# A nanobody against ATP synthase subunit delta

The target was ATP synthase subunit delta from Legionellales: MSQYLTMARPYAKALMGQAEQAQTTREWLLVLSTLKQAVQVQAMRSILDSPHYQDHQRESILLDVVAALPDLSDSFLKTVKDFVKVLSCNQRLAILPEIFQLYQSQLEKREGVVTAQVRSARALVDKEVASVKQYLNSTLSAQAQLELSVDASLIGGIVIQVGSWVLDGSVSNRLARLSESLRG

The starting nanobody, numbered sequentially rather than by an antibody scheme: QVQLQESGGGLVQPGGSLRLSCAASGDTGLIILFGWYRQAPGHQRELVAVKLNLLILHYTESVKGRFTISRDNARKMVYLQMNSLKPEDTAVYYCNAYVISVRGYIVEAHEYWGQGTQVTVSS

The structures and binding effects described here were all predicted by computation, and none was measured.

## CDR3 and the target's Asp64

We began in the binder's CDR3 with Tyr105Val, which was expected to leave binding about as it was. The tyrosine had hydrogen-bonded to the target's Arg26 and Glu111 and rested against Arg26 and Leu29. Valine kept only the Leu29 contact, and the binder's Ile32 lost touch with the target's Val65. Those hydrogen bonds, it seemed, had been worth little.

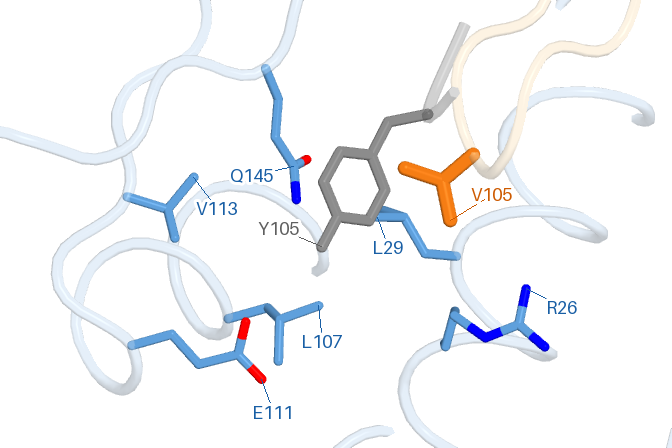
Tyr105Val near the target's Arg26, Leu29 and Glu111, with the old side chain gray, the new one orange and target residues blue. Here and below, any dashes link polar atoms that lie close in one sampled model; the text goes by what most predictions agree on, which may be fewer bonds.

Next door, the predicted affinity conferred by Ile106Trp roughly equalled that of the running best, still the starting design. Isoleucine had no lasting partner, whereas the larger indole reached the target's Glu147. A greasy ring against an acidic side chain probably offered little reward.

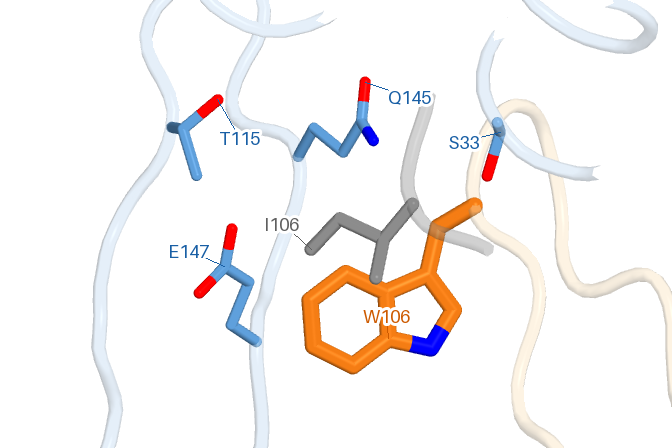
Ile106Trp with the target's Ser33, Gln145 and Glu147.

With Asn53Asp + Tyr105Met, the binder was predicted to hold the target far less tightly. Asn53, in CDR2, had made a backbone hydrogen bond to the target's Asp64 and touched Ala68, while Tyr105 had lain by Arg26 and Leu29. The variant could not be placed reliably on the target. A new negative charge beside Asp64 was a plausible culprit, but the replacements came together, so we could not assign the blame.

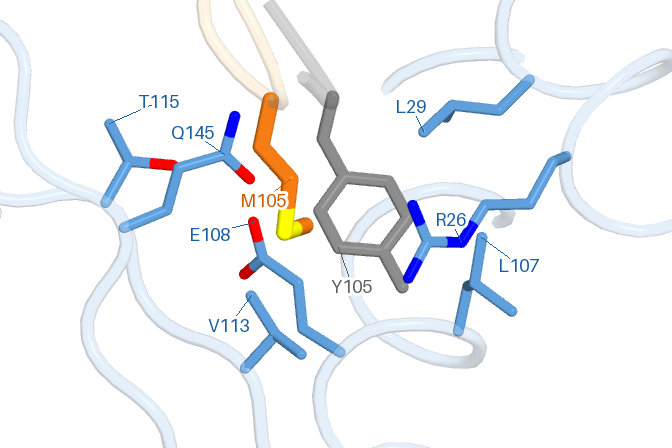
Tyr105Met laid onto the earlier design's pose, near the target's Arg26 and Leu29.

## The target's Met44 region and the middle of CDR3

When Leu33Ser was applied in CDR1, the modelled binding weakened. Leucine had only grazed the target's Val41 and Met44, and serine made no steady contact. The whole binder shifted: its Leu52 and Asn53 lost their contacts with the target's Asp64, while its Ile56 moved against Ile47 and Ile61. The leucine may therefore have helped to seat the neighbouring loop.

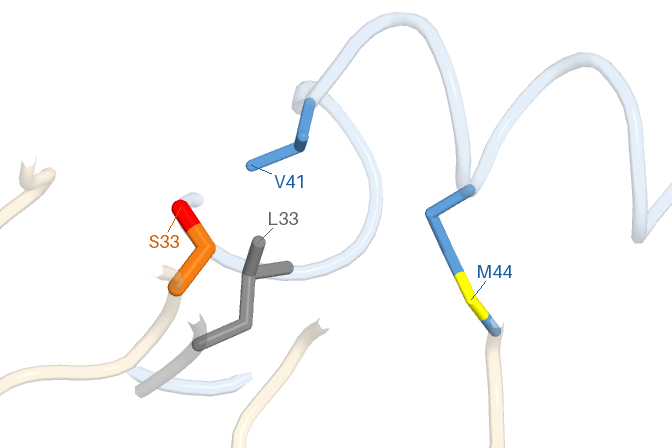
Leu33Ser beside the target's Val41 and Met44.

The Leu57Ile + Gly104Thr variant was predicted to keep about the affinity of the running best. In CDR2, Leu57 had leaned on the target's Ile47 and Ile61, and isoleucine retained only Ile61. Position 104, in CDR3, had no steady partner either way. The hydrophobic patch apparently tolerated this small change of shape.

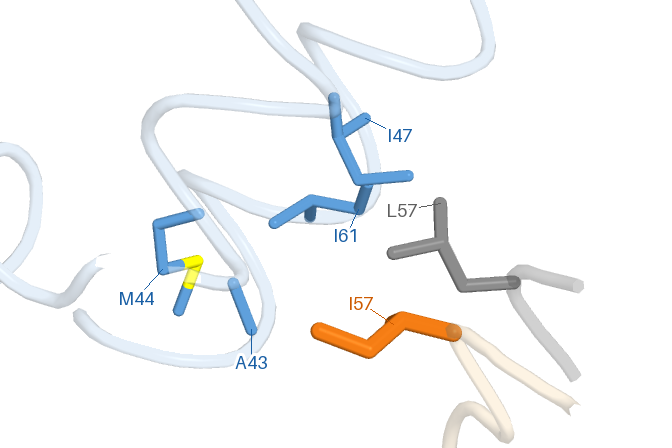
Leu57Ile among the target's Ala43, Met44, Ile47 and Ile61.

Then came Val102Ala in CDR3, and the computed hold on the target was neither tighter nor looser. Shortening the side chain gave up its contact with the target's Leu30. New contacts elsewhere may have compensated, including a backbone hydrogen bond from the binder's Tyr105 to the target's Gln104.

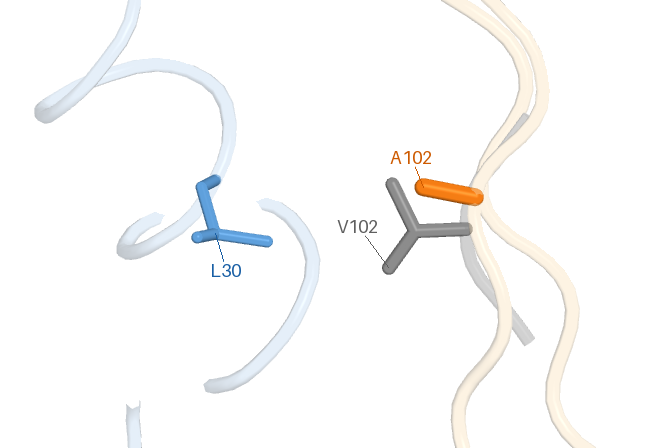
Val102Ala beside the target's Leu30.

Val50Asn, in CDR2, was expected to make little difference to binding. Both valine and asparagine merely brushed the target's Ala43, so there was probably little hydrophobic contact for the polar amide to spoil.

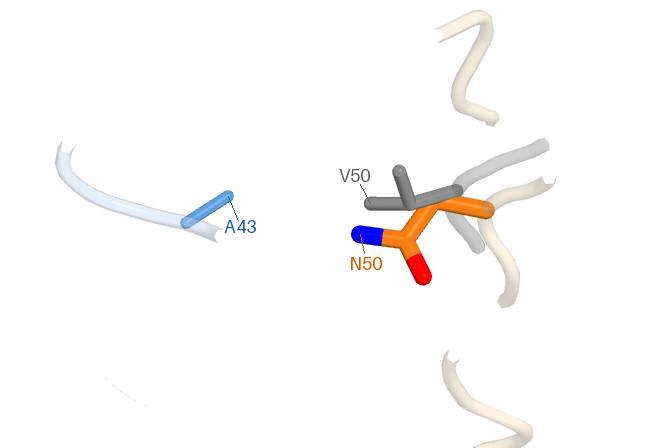
Val50Asn near the target's Ala43.

The computed affinity with Arg103Tyr about matched that of the running best. This CDR3 arginine had no consistent partner, and tyrosine only skimmed the target's Gln145. Neither the charge nor the ring seemed to matter much.

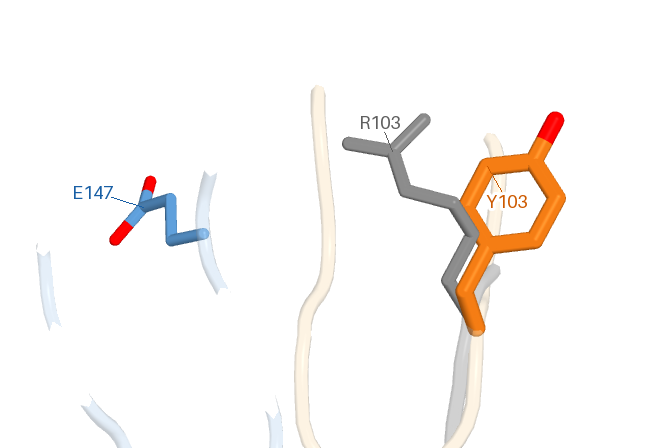
Arg103Tyr near the target's Glu147.

With Ile106Leu, the binder appeared in the model to bind about as tightly as before. Like tryptophan, leucine reached the target's Glu147 where isoleucine had made no steady contact. Again a nonpolar side chain had found only a charged neighbour, and the starting design remained the running best.

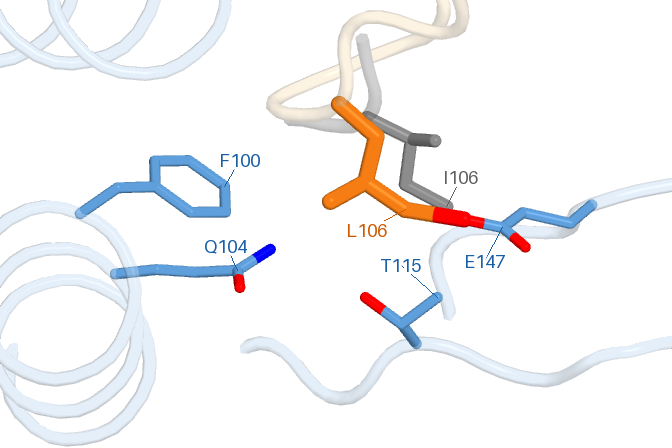
Ile106Leu with the target's Phe100, Gln104 and Glu147.

When Leu52Phe was applied in CDR2, predicted binding weakened greatly. Leucine had nestled among the target's Met44, Ile61 and Asp64, but with phenylalanine no dependable binding arrangement emerged. Both residues are hydrophobic, so the likely trouble was shape, with a broad, rigid ring in a space that suited leucine.

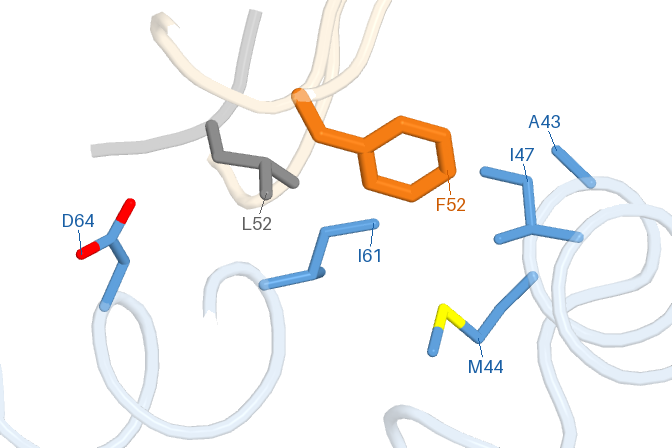
Leu52Phe among the target's Met44, Ile47, Ile61 and Asp64.

## Near the target's Ala68 and Ser33

The Leu30Ile variant was predicted to gain affinity, and it became the running best. The binder's Leu30, in CDR1, had rested on the target's Ala68 and Leu69. Isoleucine kept those contacts and also reached Pro70. Moving the branch point presumably gave a better fit to this nonpolar stretch, where a helix runs into a loop.

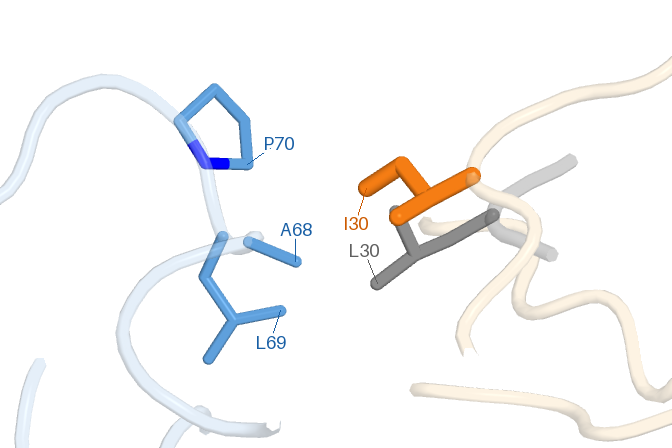
Leu30Ile against the target's Ala68, Leu69 and Pro70.

On that background we had Ile106Leu + Val107Ala in CDR3. The predicted hold was tighter, and both replacements were carried forward. Position 106 traded the target's Gln145 for Leu29 and Phe100, which are more natural partners for a hydrophobic side chain. Val107 had touched the target's Leu30 and Ser33, whereas alanine sat against Ser33 and Thr34 and made a backbone hydrogen bond to Ser33.

The neighbours adjusted too. The binder's Tyr105 formed a main-chain hydrogen bond with the target's Leu30, and its Ala109 gained a backbone bond to Gln37, although its Ile30 lost Pro70. Perhaps the smaller alanine let the loop settle against the helix. Ile106Leu alone had been neutral earlier, but Val107Ala was never tried alone, so the credit belonged to the pair.

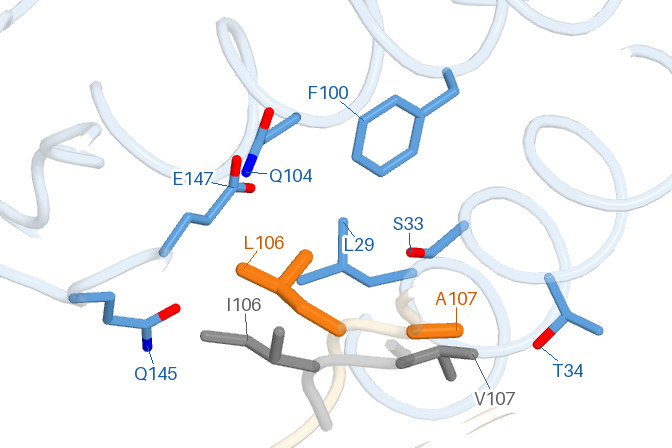
Ile106Leu + Val107Ala with the target's Leu29, Ser33, Thr34 and Phe100.

## Side chains across the three loops

Ile56Val, in CDR2, was expected to leave binding essentially unchanged. Neither side chain engaged the target steadily, so trimming it probably removed little. The binder's Leu57 lost a backbone hydrogen bond to the target's Tyr53, at no evident cost.

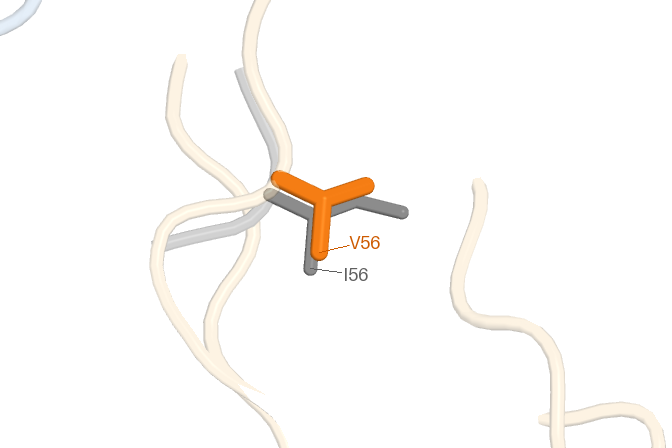
Ile56Val, with no target residue close enough to be drawn.

The predicted affinity conferred by Leu33Phe trailed that of the running best. Here was a puzzle: the ring pressed against the target's Val41 and Met44, which this CDR1 leucine had only grazed, and the binder's Ala107 gained a backbone hydrogen bond to Gln37. The contacts did not explain the loss. Since serine had also fared worse, the position may have needed a hydrophobic side chain of about leucine's size.

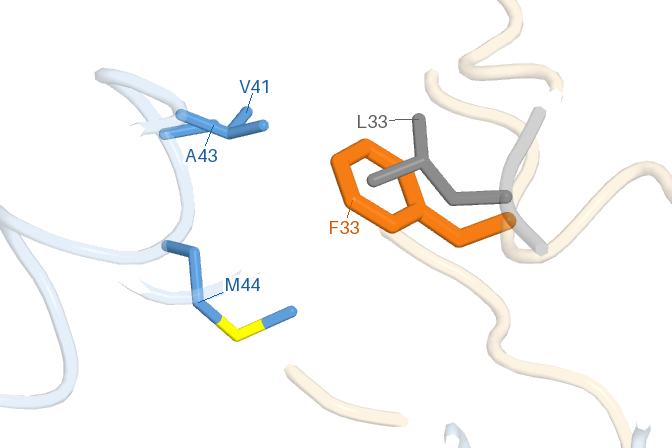
Leu33Phe beside the target's Val41, Ala43 and Met44.

With Tyr105Lys in CDR3, the modelled binder held the target less tightly. Tyrosine had lain along the target's Arg26, Leu29 and Leu30, with the main-chain bond to Leu30. Lysine still touched Arg26 and Leu29 and made a salt bridge to Glu111, but it lost Leu30 and brought a positive charge close to Arg26. Given that neutral valine had been tolerated, repulsion may have outweighed the salt bridge.

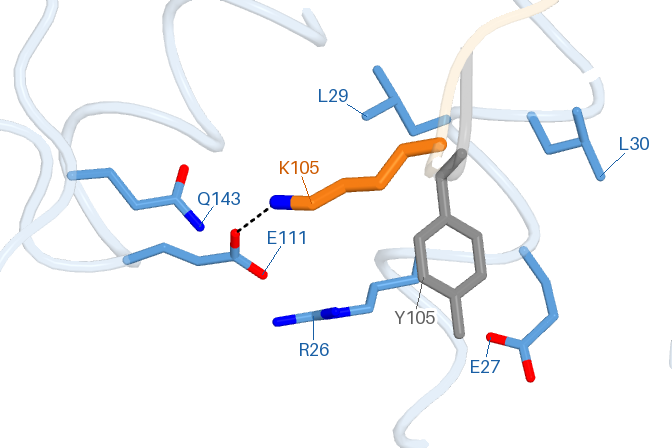
Tyr105Lys near the target's Arg26, Leu29, Leu30 and Glu111.

When Ile32Tyr + Leu55Asn was applied, binding was predicted to weaken. In CDR1, tyrosine kept isoleucine's contact with the target's Val65. In CDR2, Leu55 had covered the target's Ser60, Ile61 and Asp64, with a backbone hydrogen bond to Asp64, and asparagine held none of this. The loop's contacts rearranged, and the binder's Leu57 came away from Ile47 and Ile61. Losing the hydrophobic side chain at 55 was the likelier cause, though neither replacement was tested alone.

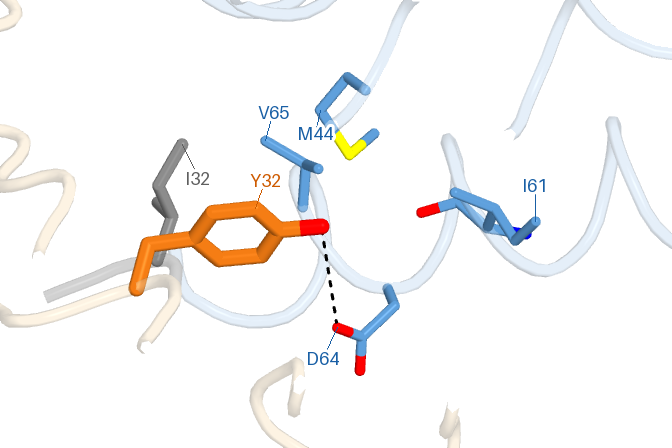
Ile32Tyr with the target's Met44, Ile61, Asp64 and Val65.

## CDR3 along the target's Arg26 to Gln37 stretch

The Ile100Leu variant was predicted to gain affinity and took over as the running best. By now the binder's Ile100 made only glancing contact with the target's Gln37, whereas leucine sat against both Thr34 and Gln37. Branching farther from the backbone probably placed its methyl groups within reach of the carbon-rich parts of these polar residues.

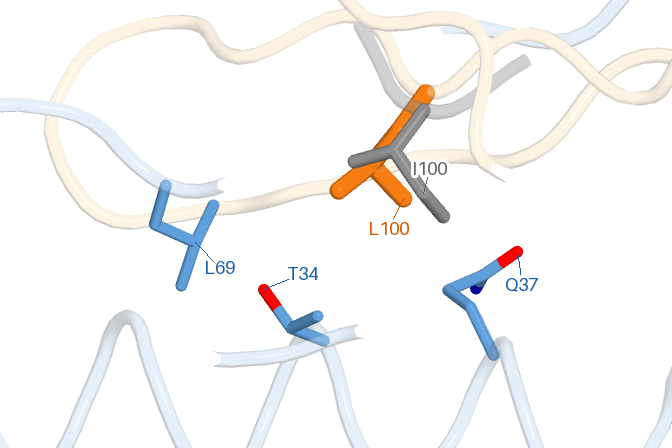
Ile100Leu with the target's Thr34, Gln37 and Leu69.

With the change to Tyr105Gly, the computed hold was about the same, and the running best stood. Tyrosine had rested on the target's Arg26 and Leu29 and shared a main-chain bond with Leu30. Glycine only brushed Leu29, Leu30 and Ser33. As with valine, the result suggested that the aromatic side chain contributed little overall.

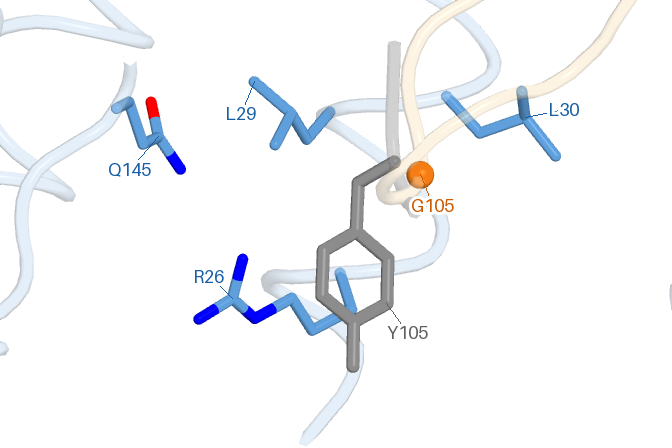
Tyr105Gly near the target's Arg26, Leu29 and Leu30.

## What this target wants from a binder

The best design overall carried Leu30Ile + Ile100Leu + Ile106Leu + Val107Ala, and it was predicted to bind far better than the starting nanobody.

Its sequence was: QVQLQESGGGLVQPGGSLRLSCAASGDTGIIILFGWYRQAPGHQRELVAVKLNLLILHYTESVKGRFTISRDNARKMVYLQMNSLKPEDTAVYYCNAYVLSVRGYLAEAHEYWGQGTQVTVSS

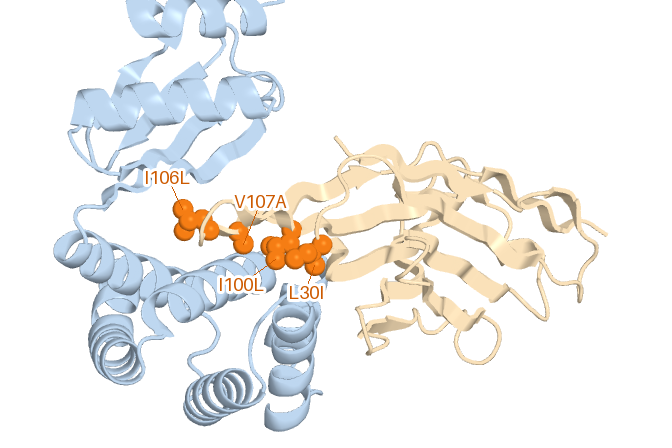
The final complex, with the target pale blue, the binder pale orange and the side chains that differ from the start as orange spheres.

The predictions favored a largely aliphatic surface laid against the target's helices. In CDR2, the binder's Leu52, Leu55 and Leu57 covered the patch around the target's Met44, Ile47 and Ile61, while binder residues 53 to 55 made backbone hydrogen bonds to Asp64. In CDR1, the models preferred isoleucine at 30, against the target's Ala68 and Leu69, and leucine at 33, beside Met44.

In CDR3, they favored leucine at 100, against the target's Thr34 and Gln37, and leucine at 106 together with alanine at 107. That pairing put the leucine against the target's Leu29 and Phe100, with backbone hydrogen bonds along the helix to Leu30, Ser33 and Gln37. The binder's positions 50, 56, 102 and 103 accepted the replacements tried, and 105 accepted valine or glycine.

The predictions argued against phenylalanine at the binder's 33 or 52, serine at 33, and lysine at 105 near the target's Arg26. Aspartate at 53 and asparagine at 55 were also suspect, though each was seen only in a pair. Throughout, the predicted gains came from modest reshaping of nonpolar side chains, and added bulk or charge brought none.